# Shaping a nanobody against a plant protein, swap by swap

The target is an argininosuccinate lyase C-terminal domain-containing protein from flowering plants (Mesangiospermae), possibly just one domain of it.

Target sequence: MGDSSASYIHLVHHLIEECIIFNMSKEECMETLSKHANIKPIITSTVWKELEKENREFFEAYTKSREAGSSEMVTKQRIQKMLFDLTQSGDNSTTTDDDGDESESDD

Starting nanobody: QVQLQESGGGLVQPGGSLRLSCAASGSISTIFYVGWYRQAPGKQREPVAISRRFGDTEYAEPVKGRFTISRDNAQNKVYLQMNSLKPEDTAVYYCWLSDLLGGTESWGQGTQVTVSS

A model of the two together, with the target as the first chain:
């Protein structure tokens, strides 16, 4: 019961996190998810507002950082690469005994 | 700058479990990423588990299904539950956190985990 609605909300949470990683405002996130994931903007807005309510200090810092225009692209790209590597490590670590040295030595 | 201190490492037999803890010296209320890395002898430090702020977690393939990252916001702590440990999990484990934009990044001192029969 309710797992399809819960799964959909979980997807929306996940996609909002991606938008935040890409430094989007709520409005940019609403537009992007509507255009590329067919999520109604009202659903995105509702979930965003709930996240704000539960994470006030984080969102205050996030909004302040966005308005300051600070670009920490190098660190952000490094963190995103790290997350990508965790998700895609099968390509770089094709065996379970792989130490990761072989794949990371290409870097 | 938040200081991080790990604990909970030690010697354990294959198949055993350990729970690593990481205590932060200050509030982690604005931190977006928390994670654990490990470094085995002679190897580069590698990511093990990373948690994003709103619940998404990612795990290195060799630890999926065996390790679980979590955090306790009230106590400013991050945890790594490690189950079904294997000798290849032997490493120094480091706690890590970062804000979203990378202005603040902190590493712990490391805790040794040794899995040996």

The nanobody sits against the target with all three binding loops, or CDRs. From CDR1, S29 and T30 meet target E57, while F32 lies on target E17, I21 and F58. From CDR2, R52 forms a salt bridge with target E18, and F54 nestles among target I20, L51, F58 and F59. From CDR3, L100 rests on target I20, I21 and Y62. Numbering is sequential along each chain and follows no antibody scheme.

Every structure here, and every gain, loss or tie, is computed rather than measured. Each step is compared with the working design, the best so far.

## CDR1 and CDR2 around target E17

Problem: What does the swap F32N do?

Solution: It ranks worse. The binder loses the ring lying on target E17, I21 and F58, and cannot be placed reliably. A small polar amide probably suits this largely greasy patch poorly.

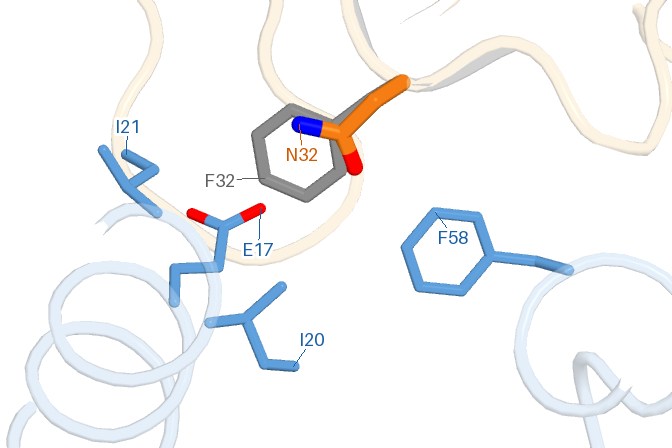
F32N laid onto the earlier pose, with the old side chain gray, the new one orange, and target E17, I20, I21 and F58 blue. Only one of the repeated predictions is pictured each time, with dashes for its possible hydrogen bonds; the text counts only contacts that most of the models share.

Problem: How does D56Y/E58Q fare?

Solution: The pair ranks better and is kept. Binder Y56 still leans on target H14, though without the hydrogen bond, and binder Q58 loosens from target L86. Binder G55 gains a backbone hydrogen bond to target E17. Removing a negative charge beside that glutamate may help, but neither swap is tested alone.

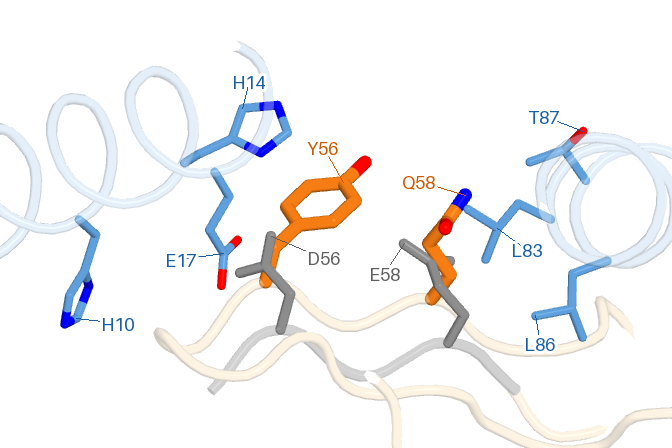
D56Y/E58Q with target H14, E17, L83, L86 and T87.

## CDR3 and its neighboring loops

Problem: What comes of G103N?

Solution: It is predicted to strengthen binding and joins the working design. Both glycine and asparagine only graze target T75, so the contacts do not explain the gain.

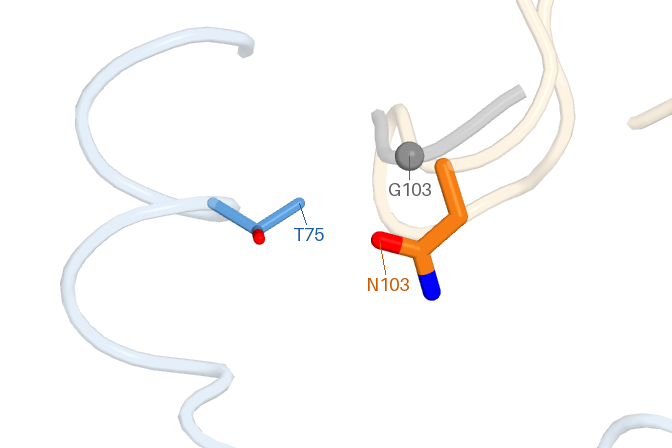
G103N beside target T75.

Problem: What happens with S29N/L101I?

Solution: This step ranks far worse. Binder N29 keeps serine's hydrogen bond to target E57. Binder L101 brushes target S65, T75 and R78, whereas isoleucine brushes only the first. Such small differences leave the large drop unexplained.

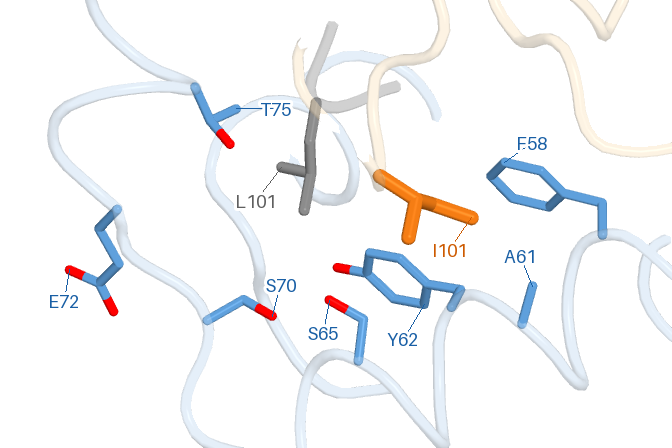
L101I with target F58, A61, Y62, S65 and T75.

Problem: Where does R53Q/Y56H/L101T land?

Solution: It ranks worse than the working design. Binder Q53 keeps a hydrogen bond to target N55 but loses the backbone bond to target E17. Binder H56 adds a hydrogen bond to target H14, and the new threonine makes only glancing contact. No single swap can be blamed.

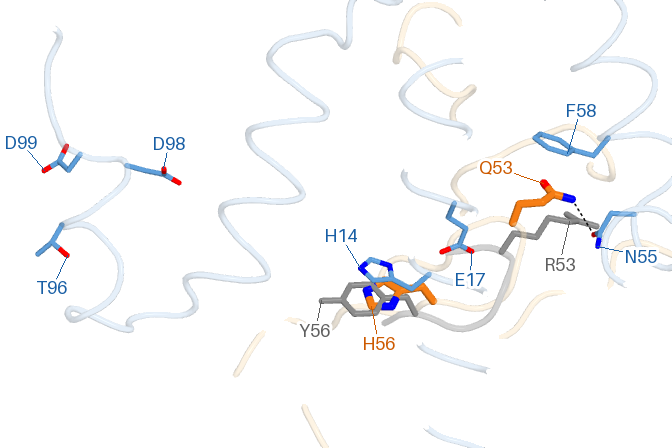
R53Q/Y56H with target H14, E17, N55 and F58.

Problem: How does F32L/I50L/G55F compare?

Solution: Predicted binding weakens sharply. Binder L32 retains only target F58, binder L50 adds target M82, and binder F55 trades glycine's backbone bond to target E17 for contact with target H10 and H14. The nanobody shifts and its R52 salt bridge breaks, so the cost may be spread across the interface.

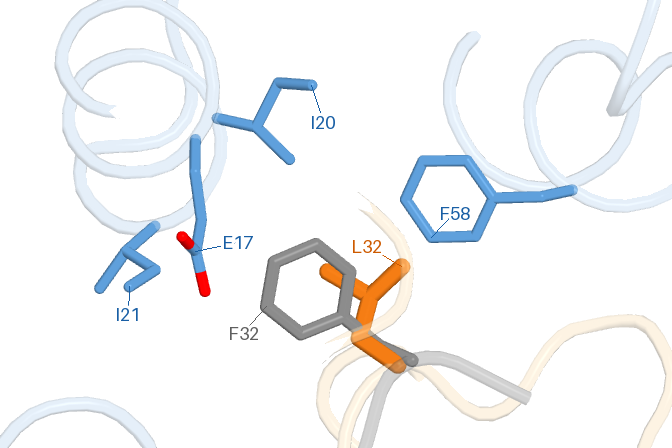
F32L with target E17, I20, I21 and F58.

Problem: What is the effect of S29N/G102R?

Solution: The variant ranks worse. The hydrogen bond to target E57 survives, but binder G102's backbone bond to target R78 disappears, and the new arginine finds no lasting partner. Binder L101 also takes over target Y62 from binder L100, suggesting a rearranged loop.

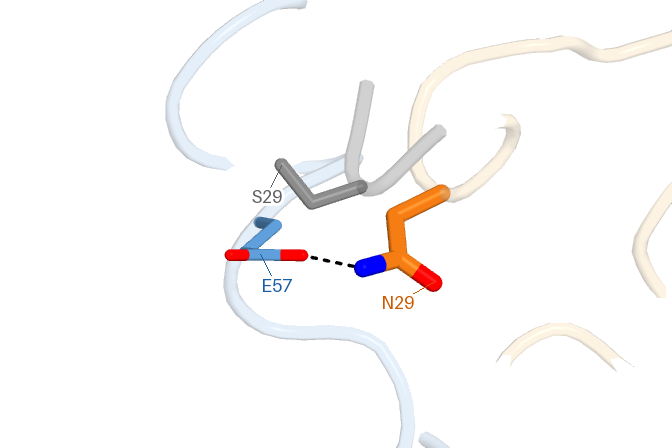
S29N beside target E57.

Problem: What does L101I do alone?

Solution: It is predicted to weaken binding. The pose moves, and isoleucine settles on target F58, A61 and Y62, while binder L100 loses that tyrosine. Turning a marginal contact into a hydrophobic one is not enough here.

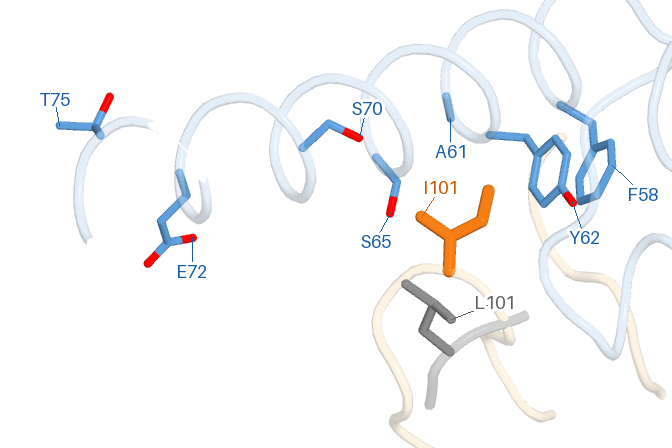
L101I with target F58, A61, Y62 and S65.

Problem: How about T30F/Y56M/L100V?

Solution: The trio ranks far worse. Binder F30 only skims target E57, where threonine sat snugly. Binder M56 stays on target H14, and binder V100 keeps leucine's partners while adding target F58. With the pose also changing, the contacts single out no cause.

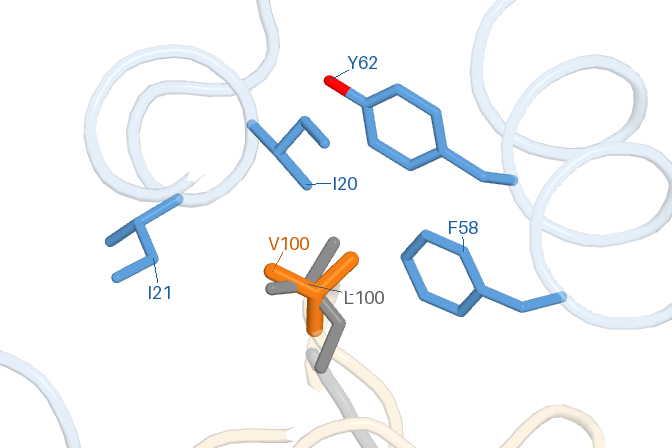
L100V with target I20, I21, F58 and Y62.

## The surface around target F58

Problem: What follows from R53F?

Solution: Predicted binding is much weaker. Phenylalanine keeps the backbone bond to target E17 and the contact with target F58, but cannot hydrogen-bond to target N55. Binder S29 also loosens against target E57. A broad, rigid ring may fit this spot badly.

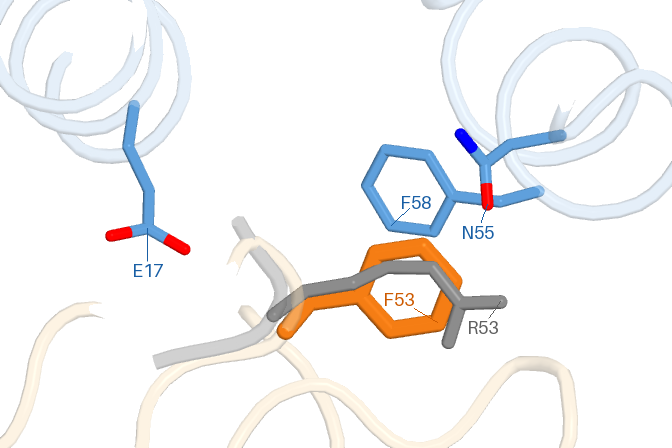
R53F with target E17, N55 and F58.

Problem: How does S29N/R53I/L101I turn out?

Solution: It ranks better and becomes the working design. Binder I53 gives up arginine's hydrogen bonds but stays on target F58. In the shifted pose, binder I101 covers target F58, A61 and Y62, binder F32 gains target I20, and binder N29 bonds to target E57.

On the same parent, S29N/L101I ranks far worse, so R53I makes the difference in this combination. Its compact hydrophobic side chain may let the loops close around target F58, though its effect alone is unknown.

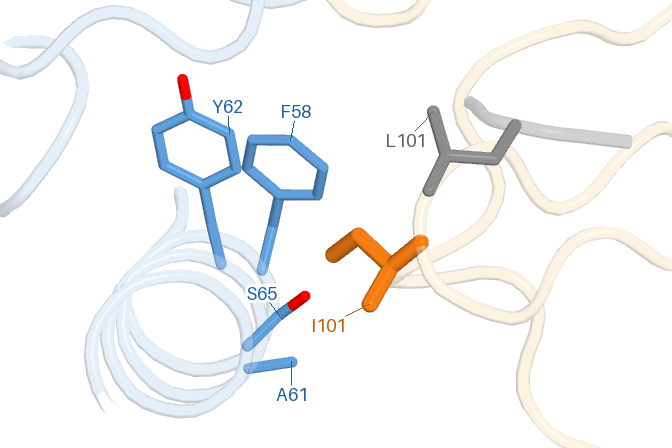
L101I, with the old binder laid onto the new pose, near target F58, A61, Y62 and S65.

Problem: What does F54M/I101T bring?

Solution: It ranks far worse. Binder M54 keeps most of the ring's partners but loses target N55, and binder T101 leaves target F58, A61 and Y62 as the pose changes. Both swaps plausibly thin the hydrophobic cover.

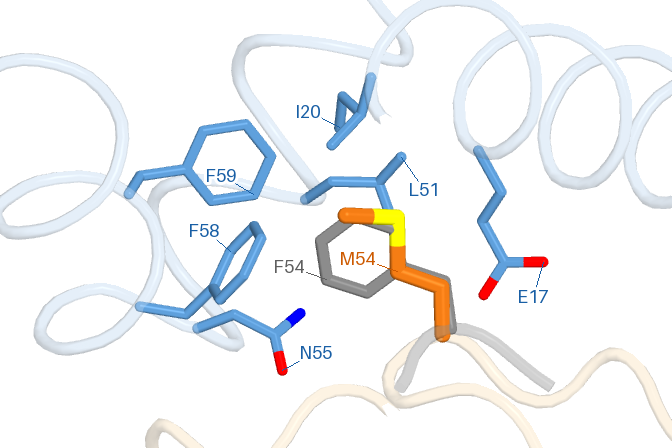
F54M, with the old binder overlaid on the new pose, among target I20, L51, N55, F58 and F59.

Problem: And N29R/T30M?

Solution: This pair is predicted to weaken binding greatly. Despite its opposite charge, binder R29 hardly reaches target E57, and asparagine's hydrogen bond is gone. Binder M30 keeps target E57 but loses target F58 as the nanobody moves. Short polar side chains may fit this edge more easily.

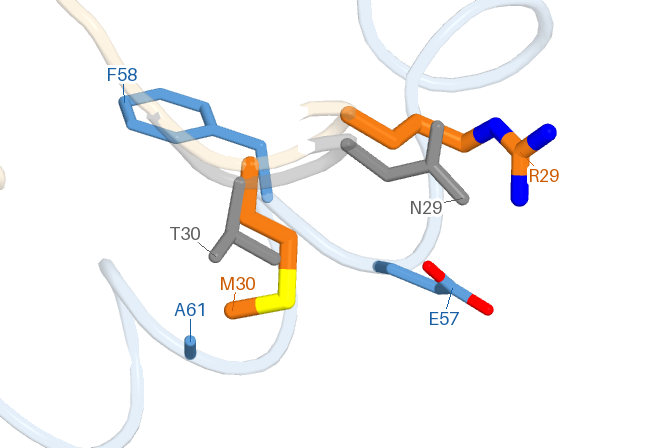
N29R/T30M, with the old binder overlaid on the new pose, beside target E57, F58 and A61.

## The target helix carrying H14, E17 and E18

Problem: What results from R52D/L100Y?

Solution: The design ranks far worse. No dependable pose emerges, so the new contacts are unknown. Aspartate would put a negative charge where arginine pairs with target E18, and tyrosine might crowd leucine's place on target I20 and I21.

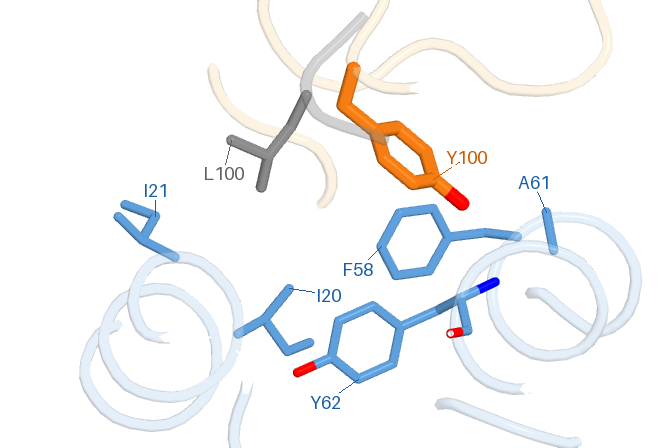
L100Y laid onto the earlier pose, with target I20, I21, F58 and Y62.

Problem: How does S27G/F54Y/G55R do?

Solution: Predicted binding falls steeply. Binder Y54 hydrogen-bonds to target E17 but loses target I20, F58 and F59, perhaps because its hydroxyl is awkward to bury. Binder R55 forfeits glycine's backbone bond, binder G27 drops a faint contact, and the shifted pose lacks the salt bridge to target E18.

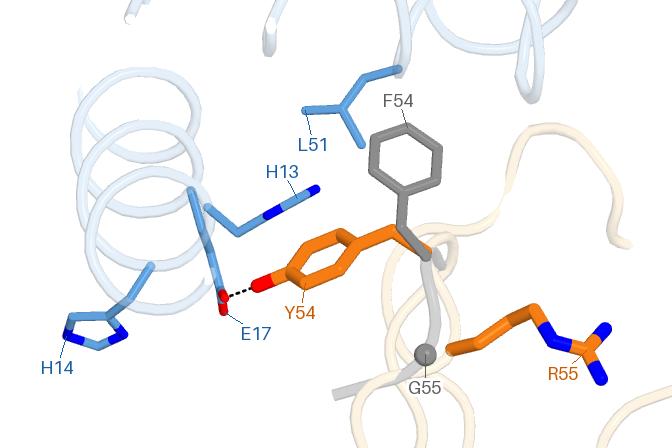
F54Y/G55R, with the old binder laid onto the new pose, near target H13, H14, E17 and L51.

Problem: What does Y56S/E105N change?

Solution: It ranks better, and both swaps carry forward. Where tyrosine simply leans on target H14, binder S56 hydrogen-bonds to target H14 and E17. Binder position 105 goes from no stable contact to grazing target Q80. Serine's small hydroxyl looks well suited to this polar spot, but the second swap and a change of pose may also contribute.

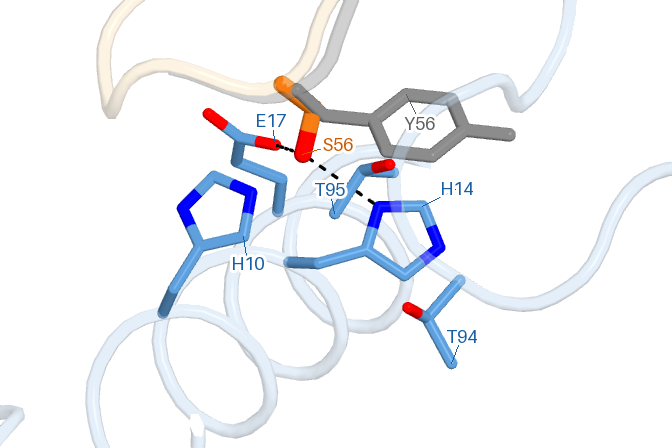
Y56S, with the old binder laid onto the new pose, near target H10, H14 and E17.

Problem: Where does N29D/R52T rank?

Solution: Far worse than the working design. Binder T52 gains a hydrogen bond to target E17 but loses the salt bridge to target E18. Binder D29 loses its hydrogen bond and sets a like charge against target E57. Both changes probably match these acidic sites less well.

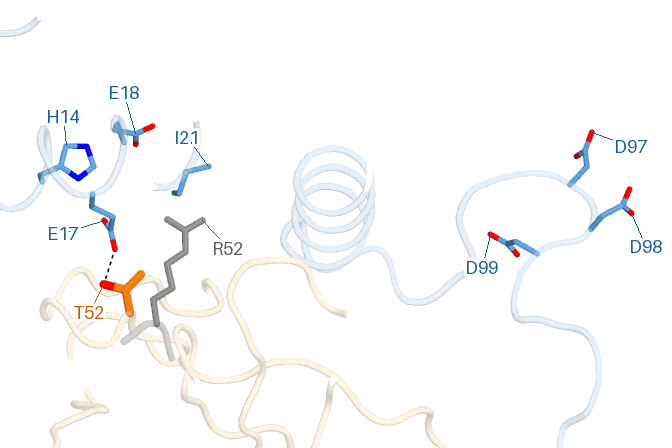
R52T with target H14, E17, E18 and I21.

## The target's C-terminal helix and tail

Problem: What happens with I50L/N103F?

Solution: The pair ranks worse. Before and after, binder position 50 touches target F84 and binder position 103 touches target K76. The pose moves, but these contacts offer no explanation.

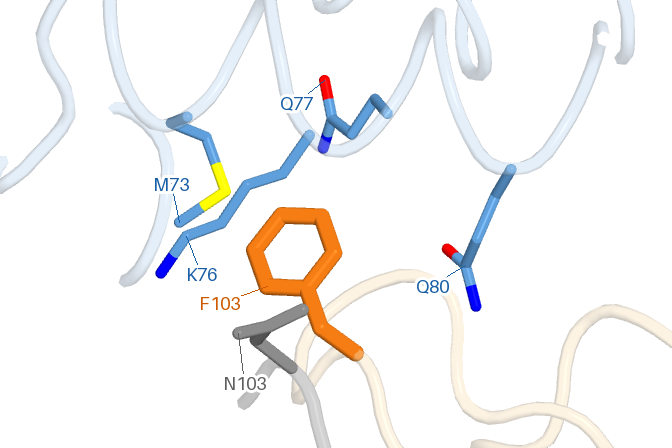
N103F with target M73, K76, Q77 and Q80.

Problem: How does Q58N/N103A fare?

Solution: It ranks about the same, so the working design stands. Binder position 58 slides from target D97 to D99, and binder A103 lets go of target K76. Neither original contact appears essential.

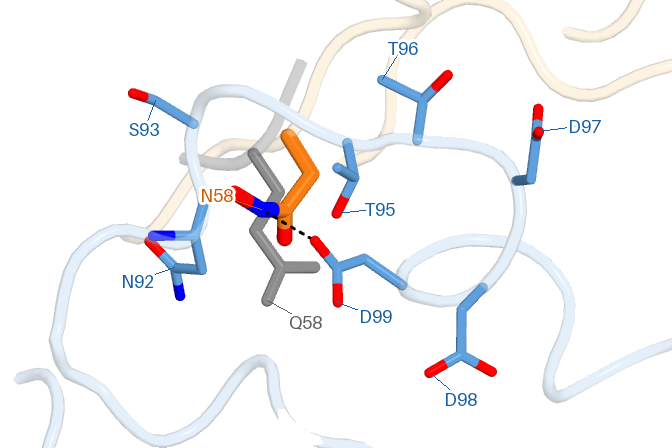
Q58N with target T95, T96, D97 and D99.

## The whole interface

The best design carries S29N/R53I/D56S/E58Q/L101I/G103N/E105N. It ranks far better than the start, and its interface is predicted with confidence.

Final sequence: QVQLQESGGGLVQPGGSLRLSCAASGSINTIFYVGWYRQAPGKQREPVAISRIFGSTQYAEPVKGRFTISRDNAQNKVYLQMNSLKPEDTAVYYCWLSDLIGNTNSWGQGTQVTVSS

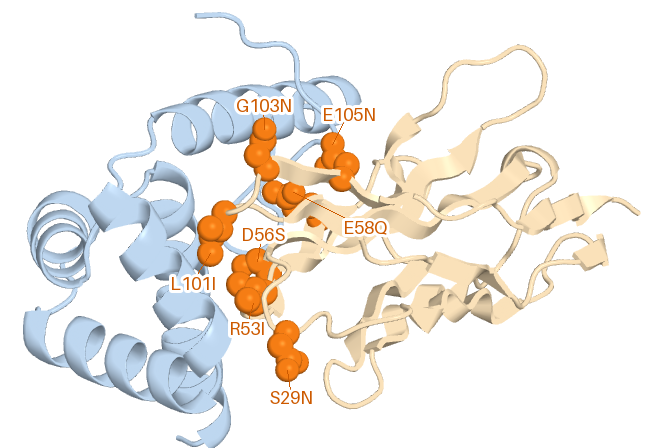
The final complex, with the target pale blue, the binder pale orange and side chains that differ from the start as orange spheres.

The predictions favor hydrophobic cover around target I20, I21 and F58, supplied by phenylalanines at binder positions 32 and 54 and isoleucines at 53 and 101. The isoleucines succeed together, alongside binder N29, whereas L101I alone ranks worse.

Around that core, they favor polar partners for the target's glutamates: binder R52 for target E18, binder G55 and S56 for target E17, and short, neutral side chains at binder positions 29 and 30 for target E57. Contacts with the target's C-terminal region vary with the pose and offer less guidance.

They disfavor asparagine at binder position 32 and phenylalanine at 53. Less certainly, because those swaps come in groups, they also argue against replacing binder R52 or F54, adding bulk at binder G55, or placing acidic side chains beside the target's glutamates.